# A nanobody against a phage tail assembly protein

The target is a phage tail assembly protein from Burkholderiaceae.

Target sequence: MDSNVDSNVASDATDRVDSVTIRLNYPATFDGVVRDTLTLRRPKVRDMRAAQKIAPGDEEGQELAIFAALAGVSPNDLEGMDLGDYHRVQDAYFRLTSAGKNQPENAQGAGKAAA

Starting nanobody, numbered sequentially along the chain: EVQLVESGGGLVQPGGSLRLSCAASGFTILFRFMSWVRQAPGKGLEWIGRIFSSGGIDYNPSLQSLVTISRDNSKNTLYLQMNSLRAEDTATYYCARIRLLGGTVKDYWGQGTTVTVSS

Co-folded model of the target and the binder:
């Protein structure tokens, strides 16, 4: 009997974010091409582990590495971005890793040890 | 050397207010993901809120009407204003620099400041 949930409130469709595009206020060069956007695909556990191996103990380096992988650009090119635009990338990554759960409540569980 | 030092804890009566401070050294809190976390006796870690590198703030929905996070970048200090305190808010309060990857706050914690709500 559940034929259709109204599309105007179709949270399932909006919950499936496969990527996010960040509009750069200050265009930057990636692989020799000037871009005014950057698109991050959804991260996988493999991406996080690879970043941790690339920059062990270096949180900022790990962020550069994973963002580069998700955007298909070099970490060196990311370092050429405007700092404010880089922070928008950081926010976008957070939303890709927490969008389905409103991350604040998930942090309470300390990795679901209590659940 | 990264250090986080919380202060401002103490004994407070139910219904009272308290502002906690977290002084950071060895890094600039501007442009970092920082959070407040607490641990009540015998319980696990509970996340209170997070400030994003862009300056946006997310709160634990169950606490958001009771707390306000702010920072003073010129003093490299993060603040937690707490209002309408209850006995269940008795805990050790920590500030943490949260690694965006990995999701653990283990690497950069303060020593904590203890808040006791007497009821």
């Amino acid at each position: 009997m559940d034929s259709n949930v109204d599309s105007n409130v179709a949270s399932d469709a909006t919950d499936r974010v496969d990527s996010v595009t960040i509009r750069l206020n200050y265009p930057a060069t990636f692989d020799g091409v000037v871009r005014d956007t950057l698109t991050l695909r959804r991260p996988k556990v493999r991406d996080m582990r690879a970043a941790q191996k690339i920059a062990p103990g270096d949180e900022e380096g790990q962020e550069l590495a994973i963002f580069a992988a998700l955007a298909g650009v070099s970490p060196n090119d990311l370092e050429g971005m405007d700092l404010g635009d880089y922070h928008r990338v950081q926010d976008a990554y957070f939303r890709l890793t927490s969008a389905g759960k409103n991350q604040p409540e998930n942090a309470q569980g300390a990795g679901k040890a209590a659940a | 050397e990264v250090q986080l030092v919380e202060s401002g804890g103490g004994l407070v009566q139910p219904g009272g207010s308290l502002r906690l401070s977290c002084a950071a050294s060895g890094f600039t809190i501007l442009f970092r993901f920082m959070s407040w976390v607490r641990q009540a006796p015998g319980k696990g870690l509970e996340w209170i809120g997070r400030i994003f590198s862009s300056g946006g703030i997310d709160y634990n929905p169950s606490l958001q009407s009771l707390v306000t996070i702010s920072r003073d970048n010129s003093k490299n200090t993060l603040y937690l204003q707490m209002n309408s305190l209850r006995a269940e808010d008795t805990a050790t309060y920590y500030c943490a620099r949260i690694r965006l990857l990995g999701g653990t706050v283990k690497d950069y914690w303060g020593q904590g400041t203890t808040v006791t709500v007497s009821s």

Every structure and outcome here is computed, and none has been measured in the laboratory.

## The CDR1 and CDR2 surface

Problem: With the starting nanobody as the baseline, what does Phe33Thr in CDR1 do?

Solution: Computed binding goes down. Phe33 rests against target Gln90 and Phe94, whereas the mutant cannot be placed reliably on the target. Threonine may be too small and polar to cover this patch.

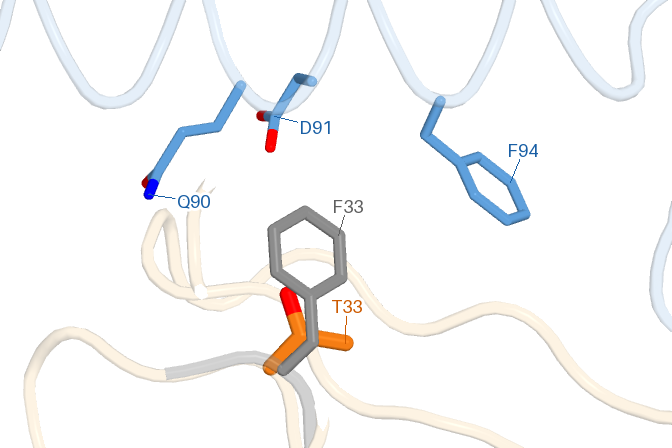
Phe33Thr laid onto the baseline's pose, with the old side chain gray, the new one orange, and target Gln90, Asp91 and Phe94 blue. Throughout, dashed lines are the polar contacts of just the one model drawn; the text goes by what most predictions agree on, which may be fewer bonds.

Problem: How does Ser53Gly in CDR2 fare?

Solution: It scores about level with the baseline, so serine stays. Ser53 lies against target Gln90 and hydrogen-bonds to it, while glycine, in a shifted pose, only grazes target His87 and Asp91. That hydrogen bond appears to be worth little.

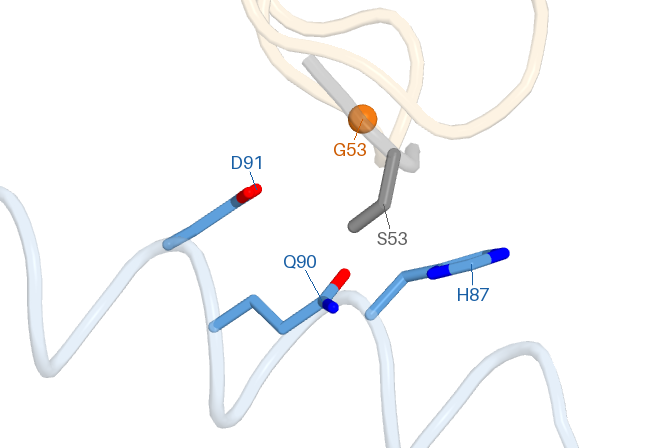
Ser53Gly with target His87, Gln90 and Asp91.

Problem: What happens when Phe52Glu puts an acid in CDR2?

Solution: Predicted binding hardly changes, and Phe52 is kept. The ring covers target Asp91 and Phe94. With glutamate the pose moves and a salt bridge forms to target Arg95, which may offset both the lost packing and the like charge of nearby Asp91.

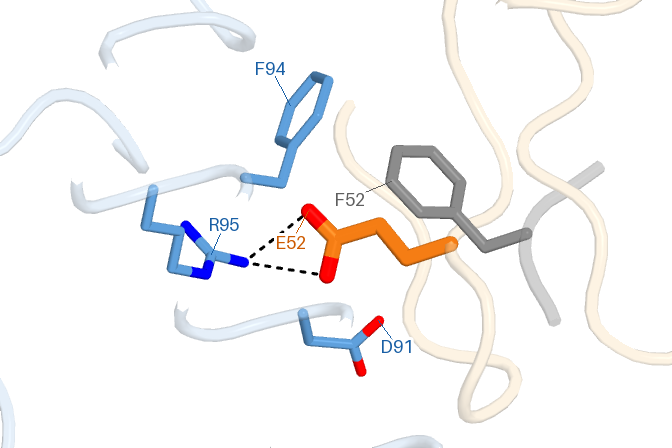
Phe52Glu with target Asp91, Phe94 and Arg95.

Problem: What follows from Arg32Gly in CDR1?

Solution: The mutant underperforms in silico. Arg32 forms a salt bridge with target Glu60, and with glycine no dependable binding arrangement emerges. Lost charge pairing or a floppier loop could be responsible.

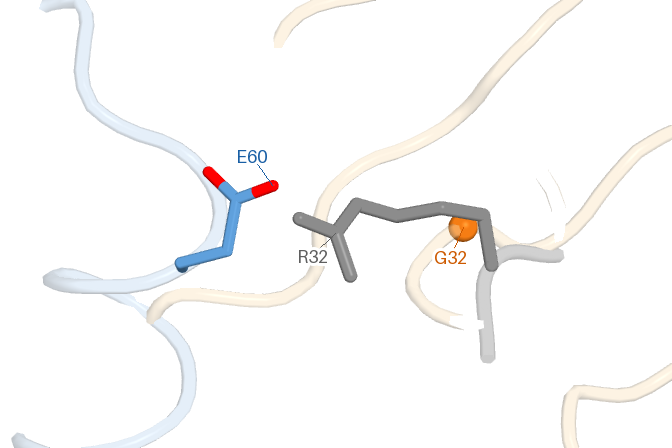
Arg32Gly laid onto the baseline's pose, with target Glu60.

Problem: Does Tyr59Phe in CDR2 make a difference?

Solution: Computed binding holds steady, and the baseline stands. Neither ring makes lasting contact with the target, so the hydroxyl presumably matters little to the interface.

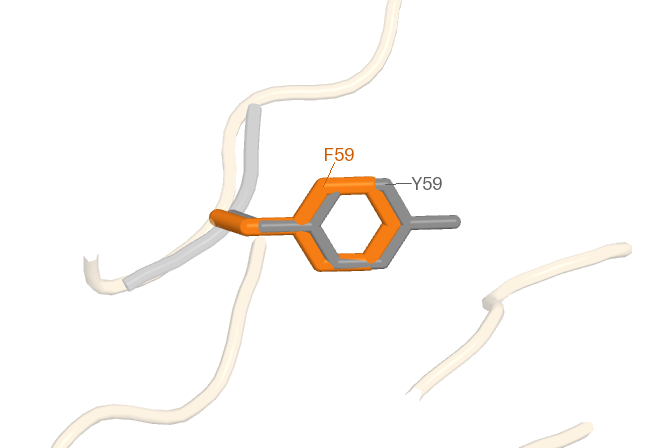
Tyr59Phe, with the old binder laid onto the new pose and no target residue near enough to draw.

Problem: Where does Ser53Ile in CDR2 rank?

Solution: It outperforms the baseline in silico and is carried forward. Serine's hydrogen bond to target Gln90 gives way to packing against target His87 and Gln90, plus a backbone hydrogen bond to target Asp91. As the pose adjusts, binder Ile98 reaches target Phe94, while binder Phe33 leaves target Gln90 and binder Leu100 leaves target Phe67. Since glycine is neutral here, added nonpolar bulk is the likely benefit.

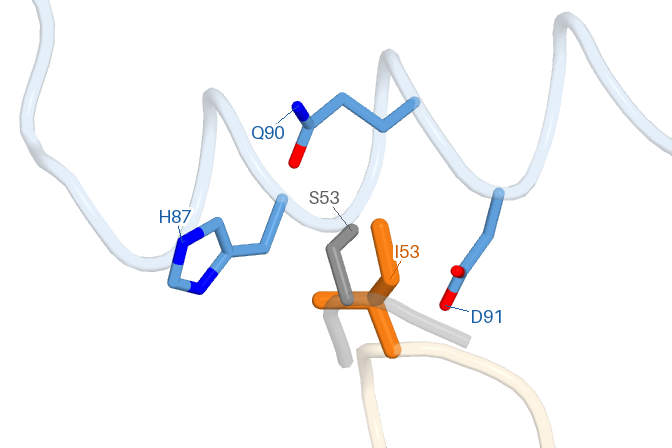
Ser53Ile with target His87, Gln90 and Asp91.

Problem: What comes of adding a side chain to CDR2 with Gly56Thr?

Solution: The score is much the same, so glycine remains. Gly56 has no stable target partner, and threonine merely brushes target Arg95. The pose shifts and framework Trp47 of the binder parts from target Pro104, with no evident net cost.

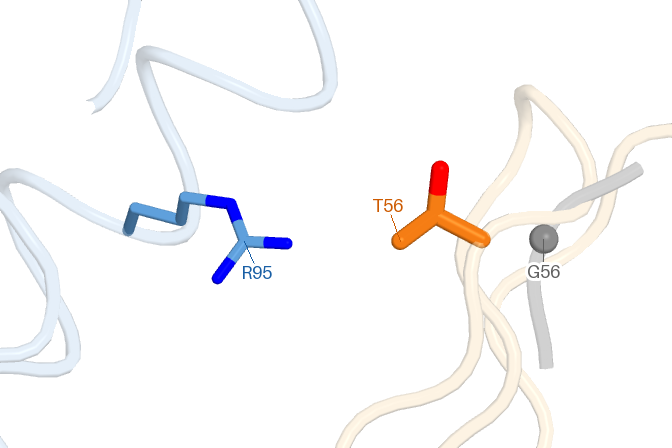
Gly56Thr with target Arg95.

Problem: How does Ser54Ala in CDR2 compare with the baseline?

Solution: It is expected to be a far weaker binder. Ser54 holds target Asp91 through both backbone and side-chain hydrogen bonds, and the alanine mutant yields no trustworthy pose. The two residues differ only by a hydroxyl, which suggests that this group helps anchor the loop.

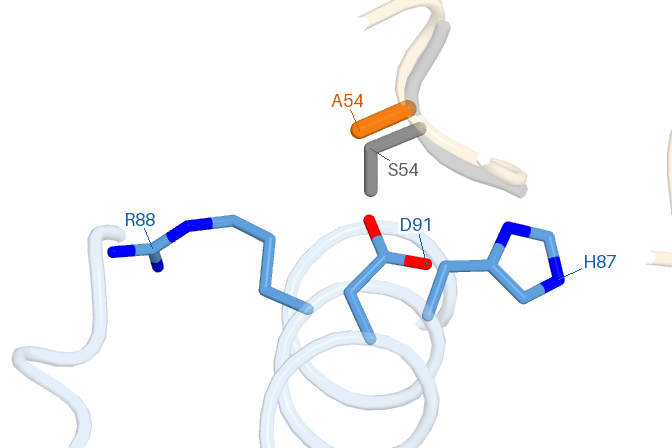
Ser54Ala laid onto the baseline's pose, with target His87, Arg88 and Asp91.

## The C-terminal flanks of the CDRs

Problem: What does Thr104Gly do in CDR3?

Solution: Computed binding goes up, and Gly104 joins Ile53 in the baseline. Threonine has no persistent target contact, and glycine only skims target Phe94 and Glu105 in an altered pose. Such faint contacts do not explain the gain, though glycine may let the loop settle more comfortably.

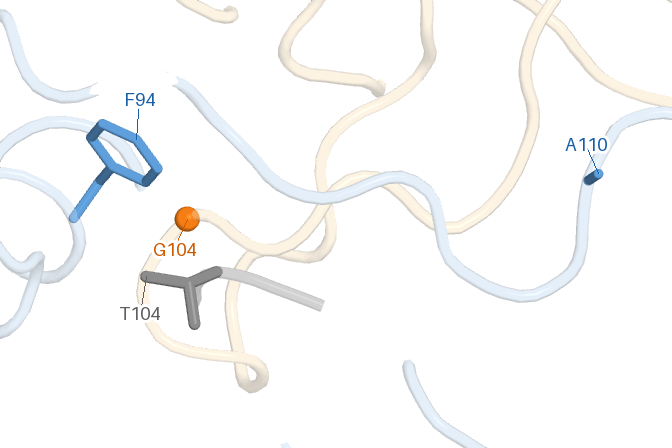
Thr104Gly with target Phe94 and Ala110.

Problem: And Ser35Gly, at the end of CDR1?

Solution: This mutant is inferior by the score. Serine's light touch on target Glu105 disappears, the pose moves, and binder Phe33 regains target Gln90. The contacts offer no clear reason for the decline.

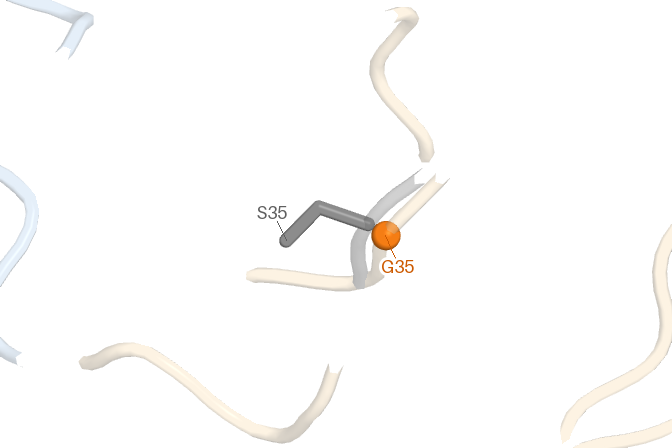
Ser35Gly, with the old binder laid onto the new pose and no target residue near enough to draw.

Problem: What is the effect of Asp58Ser in CDR2?

Solution: The mutant is predicted to bind more weakly. Asp58 makes a salt bridge with target Arg95, whereas neutral serine finds no regular partner. The charge pair therefore seems to contribute.

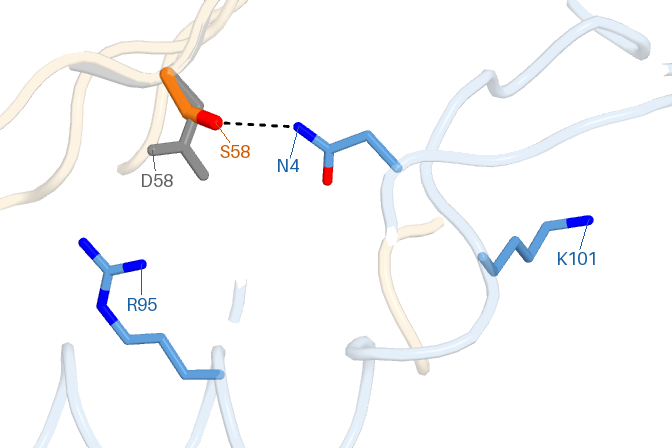
Asp58Ser with target Asn4, Arg95 and Lys101.

Problem: How does the design respond to Lys106Met in CDR3?

Solution: The mutant is superior by the score and becomes the baseline. Lys106 lies against target Glu105 and forms a salt bridge with it, while methionine has no consistent contact in this model. The contacts leave the gain unexplained, although an exposed salt bridge often earns little in competition with water.

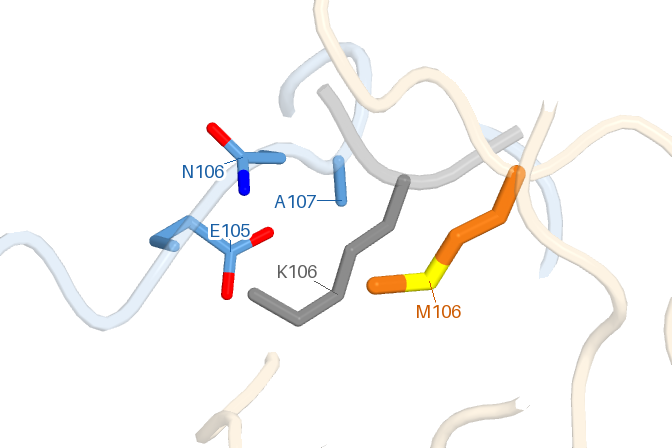
Lys106Met with target Glu105, Asn106 and Ala107.

## CDR2 beside target Asp91

Problem: What if Ser54His brings an imidazole ring into CDR2?

Solution: Computed binding goes down sharply. Like serine, histidine makes backbone and side-chain hydrogen bonds to target Asp91. It also leans on target Arg88, and binder Leu101 picks up target Met48, so the contacts alone do not account for the drop. Perhaps the larger ring fits poorly so close to the target helix.

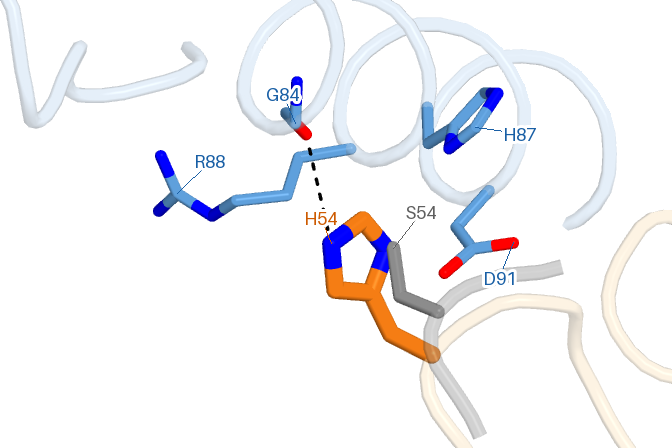
Ser54His with target Gly84, His87, Arg88 and Asp91.

Problem: How does Ser54Asp do at the same position?

Solution: It underperforms in silico, and serine stays. Aspartate retains the backbone hydrogen bond to target Asp91 but presses a negative charge against that acid in place of the hydroxyl. It forms a salt bridge with target Arg95 as binder Asp58 loses its own. New contacts from binder Phe33, Leu101 and Gly103 to target Gln90, Met48 and Asn106, respectively, do not make up the difference. Taken with alanine and histidine, this points to a need for a small, neutral hydrogen-bond donor.

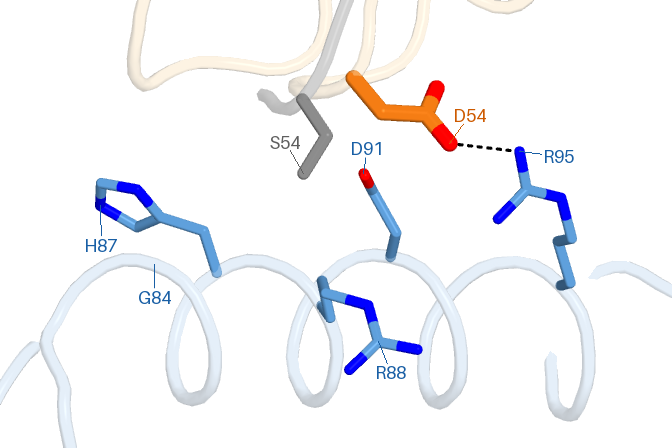
Ser54Asp with target Gly84, His87, Arg88, Asp91 and Arg95.

## Around target Glu59 and Phe94

Problem: What results from Arg99Asn in CDR3?

Solution: A weaker binder is expected. Arg99 makes a salt bridge with target Glu59, which the shorter, uncharged asparagine scarcely reaches. Binder Leu100 also loses its packing against target Glu63, so the arginine may help hold the loop along this acidic helix.

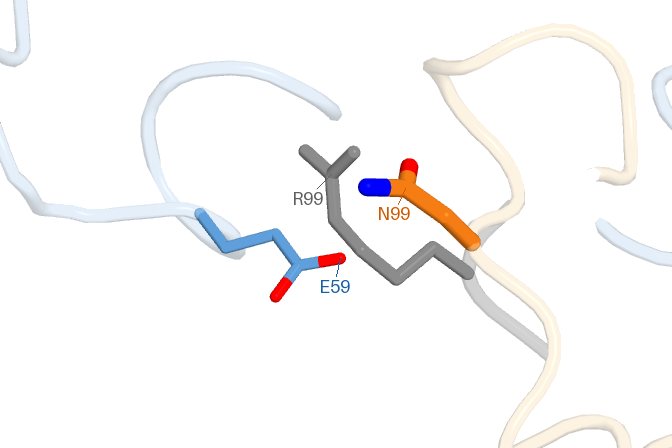
Arg99Asn with target Glu59.

Problem: How does Phe33Ile in CDR1 turn out?

Solution: The mutant is predicted to bind more tightly, and the replacement is kept. In the baseline Phe33 touches target Asp91 and Phe94. Isoleucine keeps only Phe94, and binder Gly103 gains a backbone hydrogen bond to target Ser98. Threonine is also branched but underperforms, albeit on an earlier baseline, so the site seems to favor enough nonpolar bulk without needing a ring.

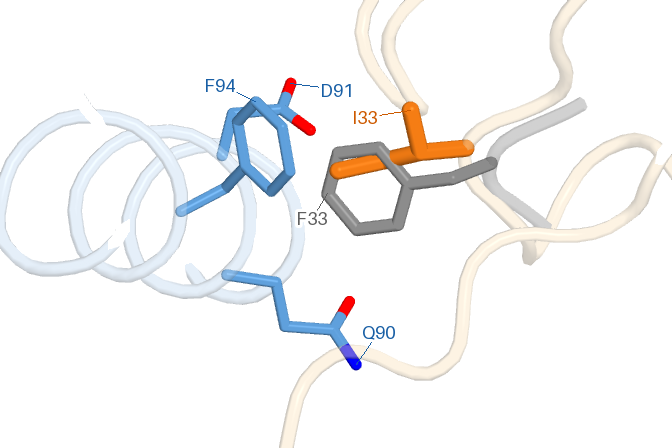
Phe33Ile with target Gln90, Asp91 and Phe94.

## The interface as a whole

The best design of the series is Phe33Ile+Ser53Ile+Thr104Gly+Lys106Met. It far outperforms the starting nanobody in silico, and its interface is modelled with confidence.

Final sequence: EVQLVESGGGLVQPGGSLRLSCAASGFTILFRIMSWVRQAPGKGLEWIGRIFISGGIDYNPSLQSLVTISRDNSKNTLYLQMNSLRAEDTATYYCARIRLLGGGVMDYWGQGTTVTVSS

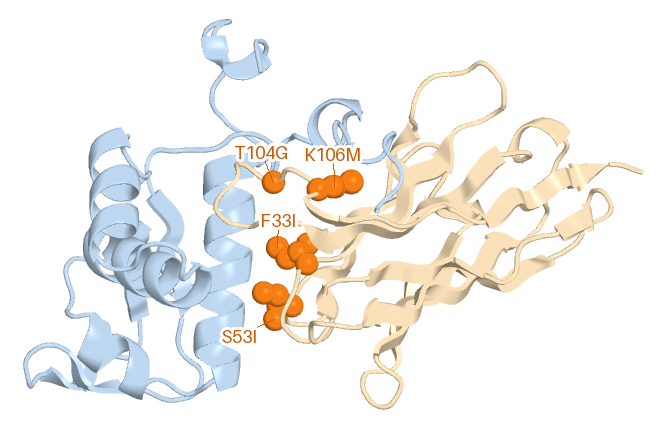
The whole final complex, with the target pale blue, the binder pale orange and the side chains that differ from the start as orange spheres.

The predictions favor a nonpolar surface laid along the target helix that carries His87, Gln90, Tyr93 and Phe94. Binder Ile33, Phe52, Ile98 and Leu100 gather around target Phe94, though position 52 also tolerates glutamate. Binder Phe31 and Ile53 cover target His87, and binder Leu101 spans target Ile66 and Tyr93. Isoleucine is the best residue tried at both 33 and 53.

Among the polar contacts, the most sensitive one tested joins binder Ser54 to target Asp91. The models also favor binder Asp58 opposite target Arg95, and arginines at binder positions 32 and 99, both paired with target Glu59 in the final design. The preferences for binder Ser35, Gly104 and Met106 are less well explained, although Met106 ends up against target Ala107.

The predictions argue against a small polar residue at binder position 33, against removing the charges at 32, 58 and 99, and against taking away the hydroxyl at 54 or exchanging it for bulk or negative charge, even when the mutant makes additional contacts.